The target is interleukin-1 alpha from the dog, Canis lupus familiaris.

Target sequence: SVAYNFHNNEKYNYIRIIKSQFILNDNLNQSIVRQTGGNYLMTAALQNLDDAVKFDMGAYTSEDSKLPVTLRISKTRLFVSAQNEDEPVLLKEMPETPKTIRDETNLLFFWERHGSKHYFKSVAQPKLFIATQERKLVHMARGQPSITDFRLLETQP

Starting nanobody, numbered sequentially along the chain: QWQLVESGGGLVQAGGSLRLSCTASGFTIGDYDTGWYRQTAGNEREWVAFIYDDGGTAYADSVKGRFTISRDNAKNTVYLQMNSLKPEDTAVYYCATFKFYDGGRDKYWGQGTPVTVSS

Folding the sequences together gives this model.
Amino acid sequence: SVAYNFHNNEKYNYIRIIKSQFILNDNLNQSIVRQTGGNYLMTAALQNLDDAVKFDMGAYTSEDSKLPVTLRISKTRLFVSAQNEDEPVLLKEMPETPKTIRDETNLLFFWERHGSKHYFKSVAQPKLFIATQERKLVHMARGQPSITDFRLLETQP
Amino acid sequence: QWQLVESGGGLVQAGGSLRLSCTASGFTIGDYDTGWYRQTAGNEREWVAFIYDDGGTAYADSVKGRFTISRDNAKNTVYLQMNSLKPEDTAVYYCATFKFYDGGRDKYWGQGTPVTVSS
Repeated sequence: SVAYNFHNNEKYNYIRIIKSQFILNDNLNQSIVRQTGGNYLMTAALQNLDDAVKFDMGAYTSEDSKLPVTLRISKTRLFVSAQNEDEPVLLKEMPETPKTIRDETNLLFFWERHGSKHYFKSVAQPKLFIATQERKLVHMARGQPSITDFRLLETQP
Repeated sequence: QWQLVESGGGLVQAGGSLRLSCTASGFTIGDYDTGWYRQTAGNEREWVAFIYDDGGTAYADSVKGRFTISRDNAKNTVYLQMNSLKPEDTAVYYCATFKFYDGGRDKYWGQGTPVTVSS
């Protein structure tokens, strides 16, 4: 049998929160919001950005120059968790920010920036990105027709 | 050019103490987050401790209560005070400084300083 506990797998160690209380808008200017009473995220065209989900980004170590991060809903214990292609991301409650991640890499995304556009590539399945699409929950996708680029908006002036 | 140089390693008996130093040149170490890591032959580097740019600290469970990380900005140096040393603390110790930017980071390592704890 295969033992996932062996240290020959990459281990990601928590460093710190590197951004707090930011909003993600897709390239149709829709903001990420939480499905009422649920563990899923969706998009909405908001008149008041105070209604958008705010995220905290926790940085982790890696062996290369990539930056693995968690995305936690600010002031909660709910973390965005990657799923399989075309499946909605899940909000997963953790008792605290994980100090070390080895097996549960679904909580980790490589944060990538190109110009003003931001992308969140799954560490667990690196062909997949956090994505949006009209009339769908926020989900994992390779790209088109889903939107994988976001603007990152600070919530302080 | 940015450099980190570790020093202070050596041979020590179990129960003893050592203080490691990580001195930066070419940049101001207090502007960045700095960590200590350790590595035994054939294994991945293990995180030991961080000191953040604001002075906050964090420790791995295996060293909490025995090791203390600190910084002297006037000497551009981060320290790791290692008390109550055990044979399992034997490793090469490395410091690393991280510079974060949107969508990435730069990482700078020292050359390492060996520590041997004999029983």

Every structure and every change in binding described here is a prediction; none has been measured.

The first mutant is D102->Y + G104->Y, both in the binder's CDR3. The starting design is our template, and since it cannot be placed reliably on the target, neither old residue has a known partner. Predicted affinity after these edits stands below that of the template. The mutant cannot be placed either, so no contact explains why the added rings do harm.

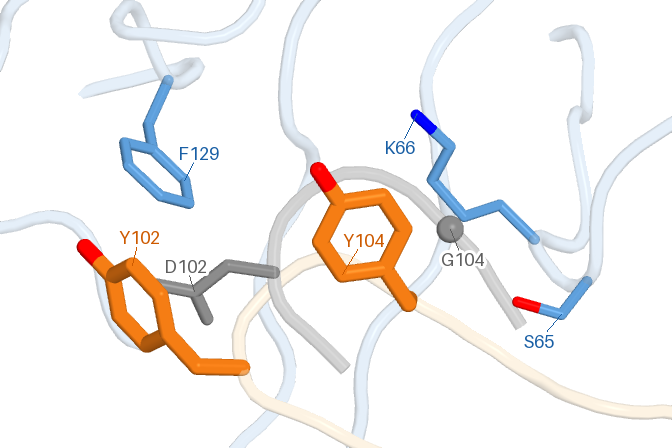
D102->Y + G104->Y near target S65, K66 and F129, with the old binder laid onto the new pose, old side chains in gray, new ones in orange and target residues in blue. Dashes in these pictures mark polar contacts in a single prediction; the text counts only contacts that most of the models share.

Y52->F + Y101->R removes a hydroxyl from CDR2 and trades a CDR3 ring for a positive charge, again with no old contacts to go on. The modelled binder is likely looser than the template. Its position stays uncertain, and we cannot say which edit is responsible.

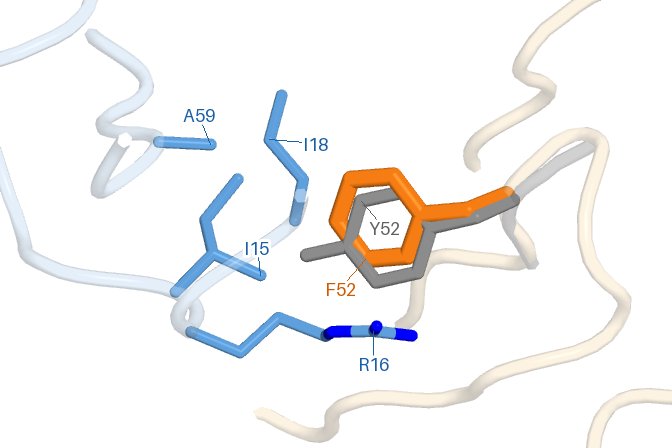
Y52->F with target I15, R16, I18 and A59, the old binder superposed on the new pose.

F50->V + F100->Q + G103->M takes a ring out of both CDR2 and CDR3 and puts a long side chain in place of a glycine, all at positions without assignable partners. The predicted interface is plausibly less stable. No dependable binding mode emerges to explain this, and the starting design remains the template.

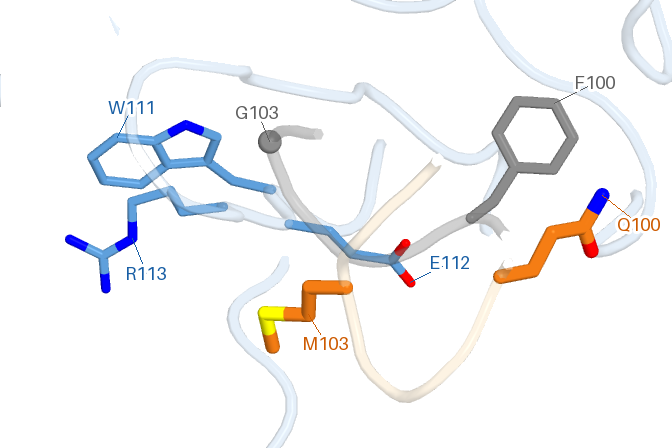
G103->M and F100->Q with target W111, E112 and R113, the old binder superposed on the new pose.

D31->S + R105->V + K107->Q neutralizes an acid in CDR1 and two bases in CDR3, none with defined contacts. According to the structural model, these edits greatly increase binding to the target. The binder now settles into a definite position: its V105 rests against target L67, and its Q107 hydrogen-bonds to the backbone of target S62 and D64, while S31 makes no lasting contact. Valine presumably suits a leucine neighbour better than arginine does, though this mutant alone cannot divide the credit. All three edits go into the template.

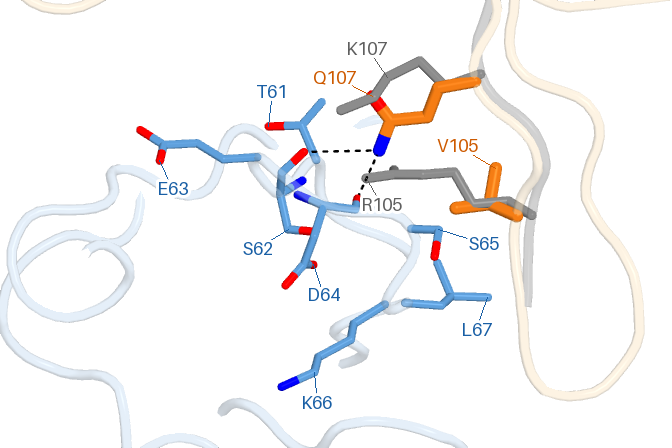
R105->V and K107->Q beside the target loop from T61 to L67.

F98->L + D102->Q changes two CDR3 residues. Binder F98 lies against target I15 and T61, while binder D102 forms a salt bridge with target K19 and leans on W111, R113 and H118. If these edits go ahead, the template is expected to be by far the better binder. The mutant no longer has a reliable placement. Losing a broad ring face, a charge pair or both could account for that, and neither edit is kept.

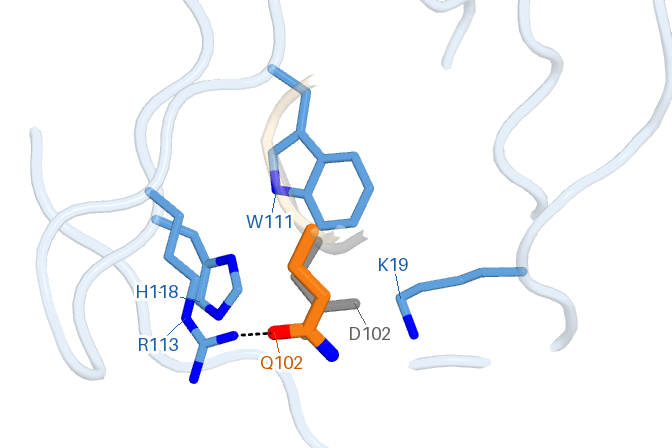
D102->Q with target K19, W111, R113 and H118.

G56->N + K99->R alters a CDR2 glycine and a CDR3 lysine, neither in sustained contact with the target. With these edits, the modelled complex seems more tightly bound. The new side chains do not engage the target either, so the contacts leave the gain unexplained, although an effect on the binder's own loop conformations is conceivable. Both edits are carried forward.

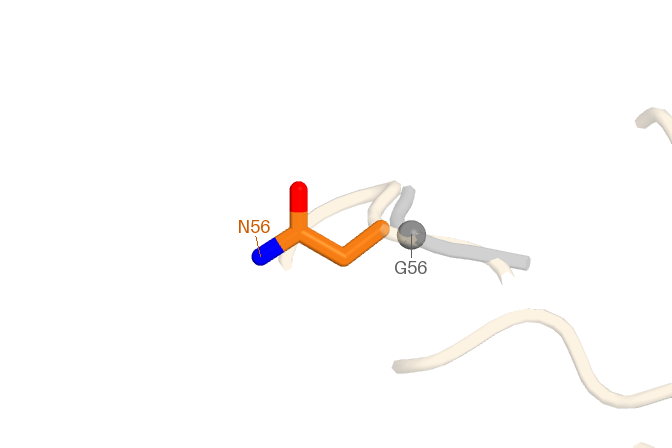
G56->N, with no target residue near enough to draw.

In F50->M + Y101->I + G103->I, the old F50 sits against target I15, Y101 grazes target L67 and W111, and G103 brushes target W111, E112 and R113. Computed affinity falls far below that of the template. M50 still meets I15, I101 has no persistent partner, and I103 only skims target S65, W111 and R113. Binder D102 leaves target K19 and W111 and pairs with R113. In the framework, Y37 and W47 pick up target N13 and K99 respectively, while E44 loses target K11. Branched side chains may distort the CDR3 tip, but the loss of either ring could matter too.

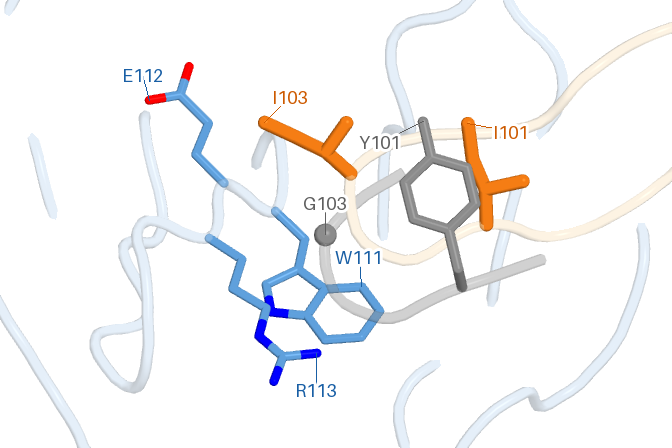
G103->I and Y101->I with target W111, E112 and R113.

S31->L + N56->G puts a hydrophobic side chain in CDR1 and restores the CDR2 glycine, at positions that have no steady hold on the target. The binder is predicted to be looser than the template, though with some doubt. Neither new residue finds a partner. The result would fit a useful indirect role for N56, but it would equally fit a cost for exposing leucine. The template keeps S31 and N56.

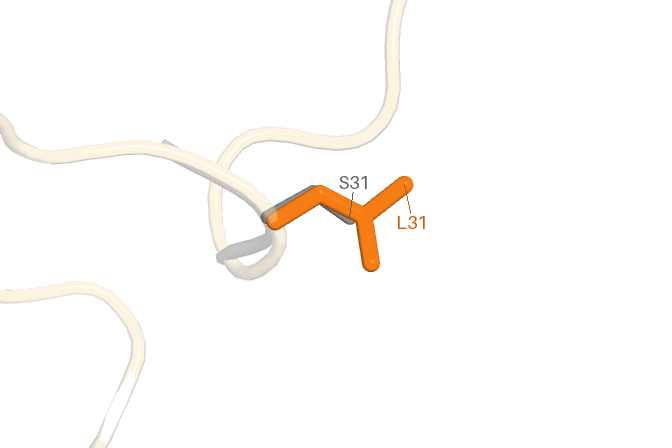
S31->L, with no target residue within drawing range.

Y101->D is a single edit to the CDR3 tyrosine that lightly touches target L67 and W111. In the prediction, the interface is plausibly much less stable. The binder loses its defined position, so the light contact understates how sensitive this site is. A carboxylate may be costly to bring near those hydrophobic residues, particularly with binder D102 next door, or the ring may help to shape the loop.

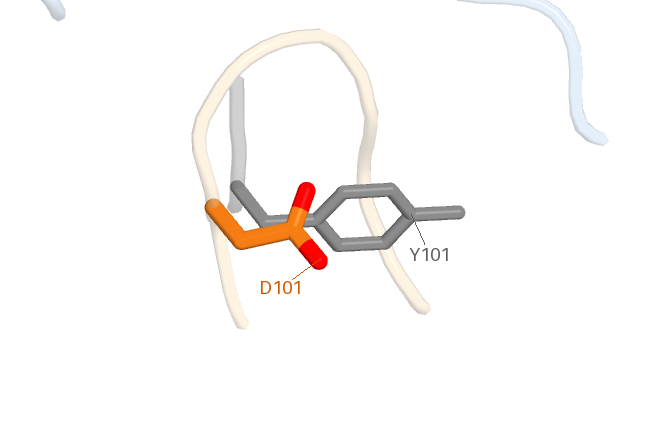
Y101->D, with no target residue close enough to show.

D33->A + G104->Y removes the CDR1 acid that lies against target R16 and forms a salt bridge with it, and enlarges a glycine that just reaches target L67 and W111. The model has these edits decreasing binding. A33 lets go of R16, and Y104, for all its size, makes only glancing contact with target S65 and L67. Binder D102 gains a salt bridge to target R113, and V105 a main-chain hydrogen bond to target S65. The lost charge pair is a natural suspect, though the glycine's flexibility may also be missed.

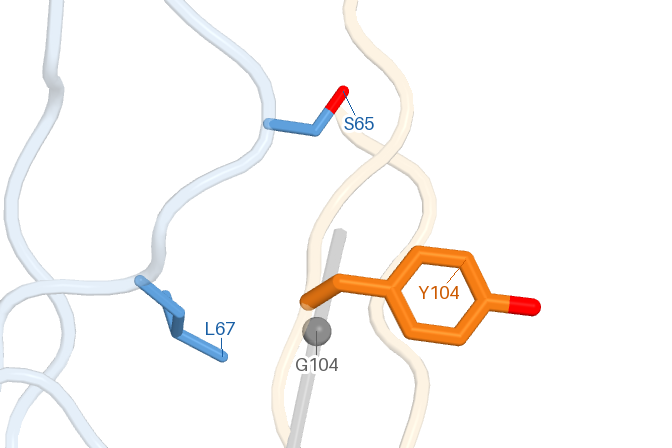
G104->Y with target S65 and L67.

D33->Q + D102->G replaces the binder acid paired with target R16, along with the one that pairs with target K19 and rests on W111, R113 and H118. Were these edits adopted, the predicted binding would be far weaker than the template's. The mutant cannot be positioned with any confidence. This suggests that acids facing the target's basic residues help to orient the binder, although neither edit is tested alone.

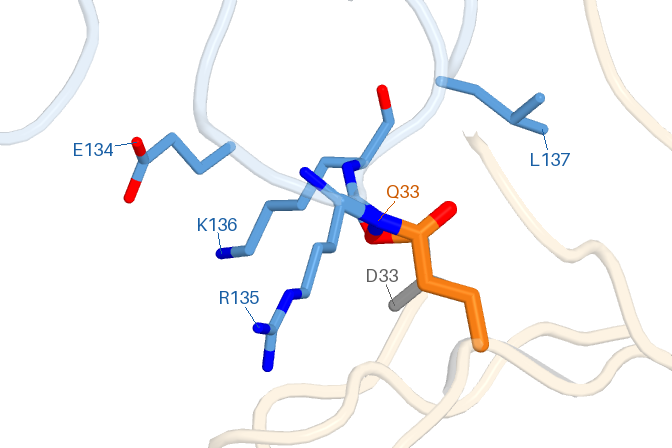
D33->Q with target E134, R135, K136 and L137, the old binder superposed on the new pose.

N56->G + R99->K + Q107->K returns three binder positions to their starting residues. Of these, only Q107 holds the target, through the backbone of S62 and D64. The modelled complex seems about as tightly bound as before. K107 bonds to the same stretch of backbone, so either donor appears to serve, while binder E44 slips off target K11. This mutant differs from the start only by D31->S + R105->V, which points to that pair for the earlier large gain. The contacts do not explain why undoing the edits at 56 and 99 has no clear cost here. The template stays as it is.

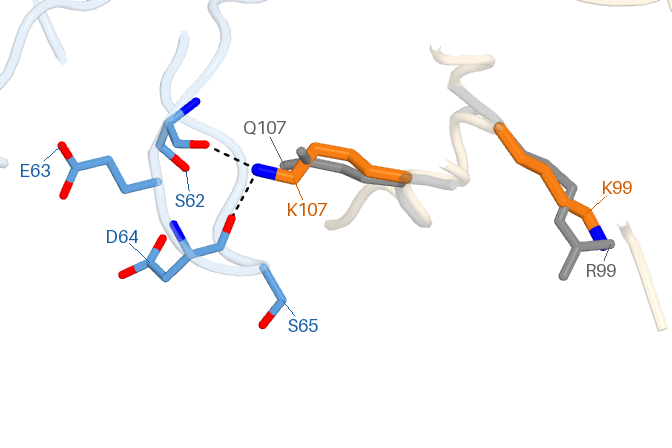
Q107->K and R99->K with target S62, E63, D64 and S65.

F50->Y adds a hydroxyl to the CDR2 ring that lies on target I15. Predicted affinity stands roughly level with that of the template. Y50 keeps the I15 contact while its surroundings adjust: the backbone of binder R45 bonds to target N13, binder E46 pairs with target K11, and binder W47 meets target K99. In exchange, binder E44 leaves K11 and binder D53 loses its salt bridge to target R16. Either ring seems able to cover the isoleucine, and the other changes may cancel. F50 is retained.

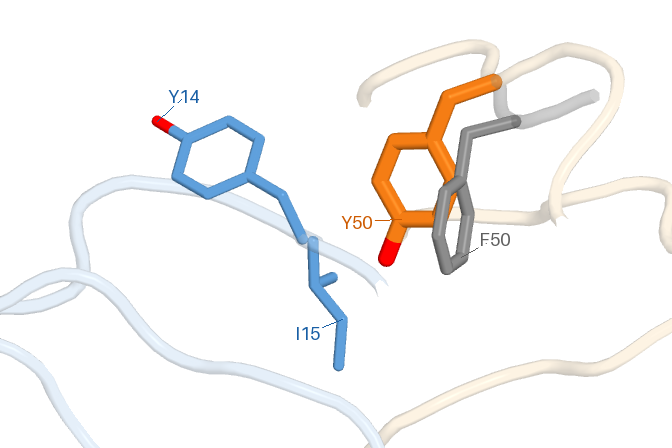
F50->Y with target Y14 and I15.

Y52->V shrinks a CDR2 residue that hydrogen-bonds to the backbone of target I15 and presses against I15 and R16. The computed binder is likely tighter than the template. V52 touches only R16, and the binder shifts. Its framework now engages differently: Y37 bonds to the backbone of target Y14, W47 lies against that same tyrosine, and the backbone of R45 bonds to target T100. Binder D53 gives up its pairing with target R16, and binder D102 leaves target K19 and W111. The smaller side chain probably lets the framework seat better, repaying the lost contacts. V52 joins the template.

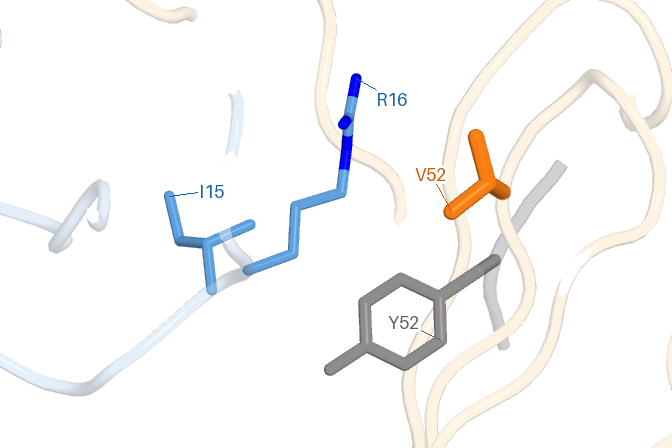
Y52->V with target I15 and R16.

F100->Y + G104->E adds polarity to CDR3, where F100 nestles among target I15, I18, A59 and L67, and G104 skims target S65, K66 and L67. The resulting interface is predicted to be far less stable. Y100 retains only I18, and E104 lies against S65. Binder E44 gains a salt bridge to target K11, and G103 a main-chain hydrogen bond to L67, without making up the difference. A hydroxyl probably fits poorly in this nonpolar patch, though the glutamate may share the blame.

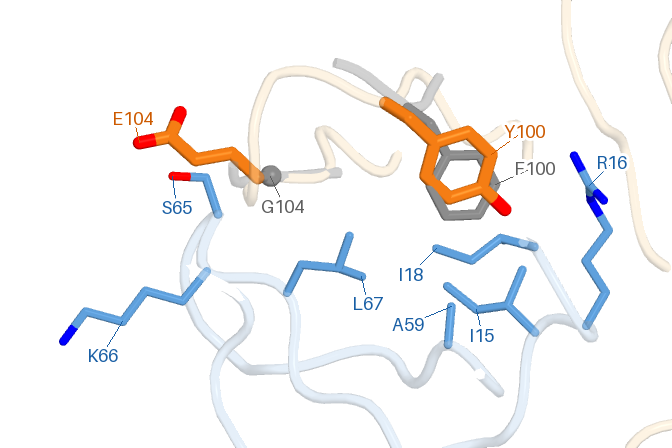
F100->Y + G104->E with target I15, R16, I18, A59, S65, K66 and L67.

F50->V + F98->L trims binder rings that both lie on target I15, with F50 also touching R16 and F98 also touching T61. According to the model, binding decreases sharply. V50 loses touch with the target, and L98 scarcely reaches I15. The binder moves, losing the framework contacts that came with V52, and its E44 ends up bonded to target H7 and close to the like charge of target E10. The smaller side chains seem unable to cover I15 as the rings do, and the edits are dropped.

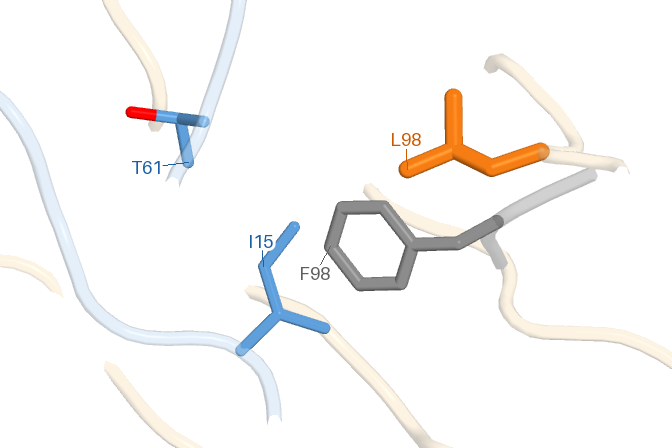
F98->L with target I15 and T61.

The best design overall is the template carrying D31->S + Y52->V + G56->N + K99->R + R105->V + K107->Q. It is predicted to bind far better than the start, with a confidently modelled interface.

Its sequence is: QWQLVESGGGLVQAGGSLRLSCTASGFTIGSYDTGWYRQTAGNEREWVAFIVDDGNTAYADSVKGRFTISRDNAKNTVYLQMNSLKPEDTAVYYCATFRFYDGGVDQYWGQGTPVTVSS

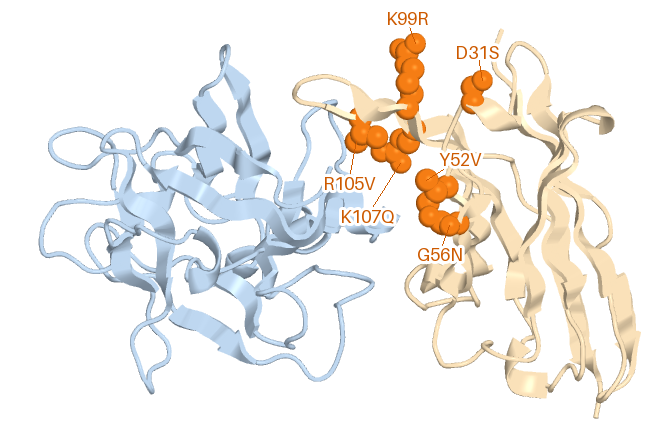
The whole final complex, with the target in pale blue, the binder in pale orange and the side chains that differ from the start as orange spheres.

What the predictions favor on this target is hydrophobic cover for I15, I18, A59 and L67, supplied by binder F50, F98, F100 and V105. Position 50 accepts phenylalanine or tyrosine, while at 52 a compact valine does better than tyrosine. Around this core, binder acids meet target bases: D33 with R16, D102 with R113, and E44 with R102. The target's backbone offers further grip, at Y14 and I15 for framework Y37 and W47, at S65 for the main chain of V105, and at S62 for a donor at binder position 107, where glutamine or lysine appears to serve. Binder S31, N56 and R99 accompany predicted gains without any lasting target contact.

The clearest single thing to avoid is aspartate in place of binder Y101. On the less direct evidence of combined edits, the predictions also disfavor replacing the binder's rings at 50 and 98 with aliphatic side chains, making 100 more polar, neutralizing 33 or 102, and putting bulky residues in place of the glycines at 103 and 104.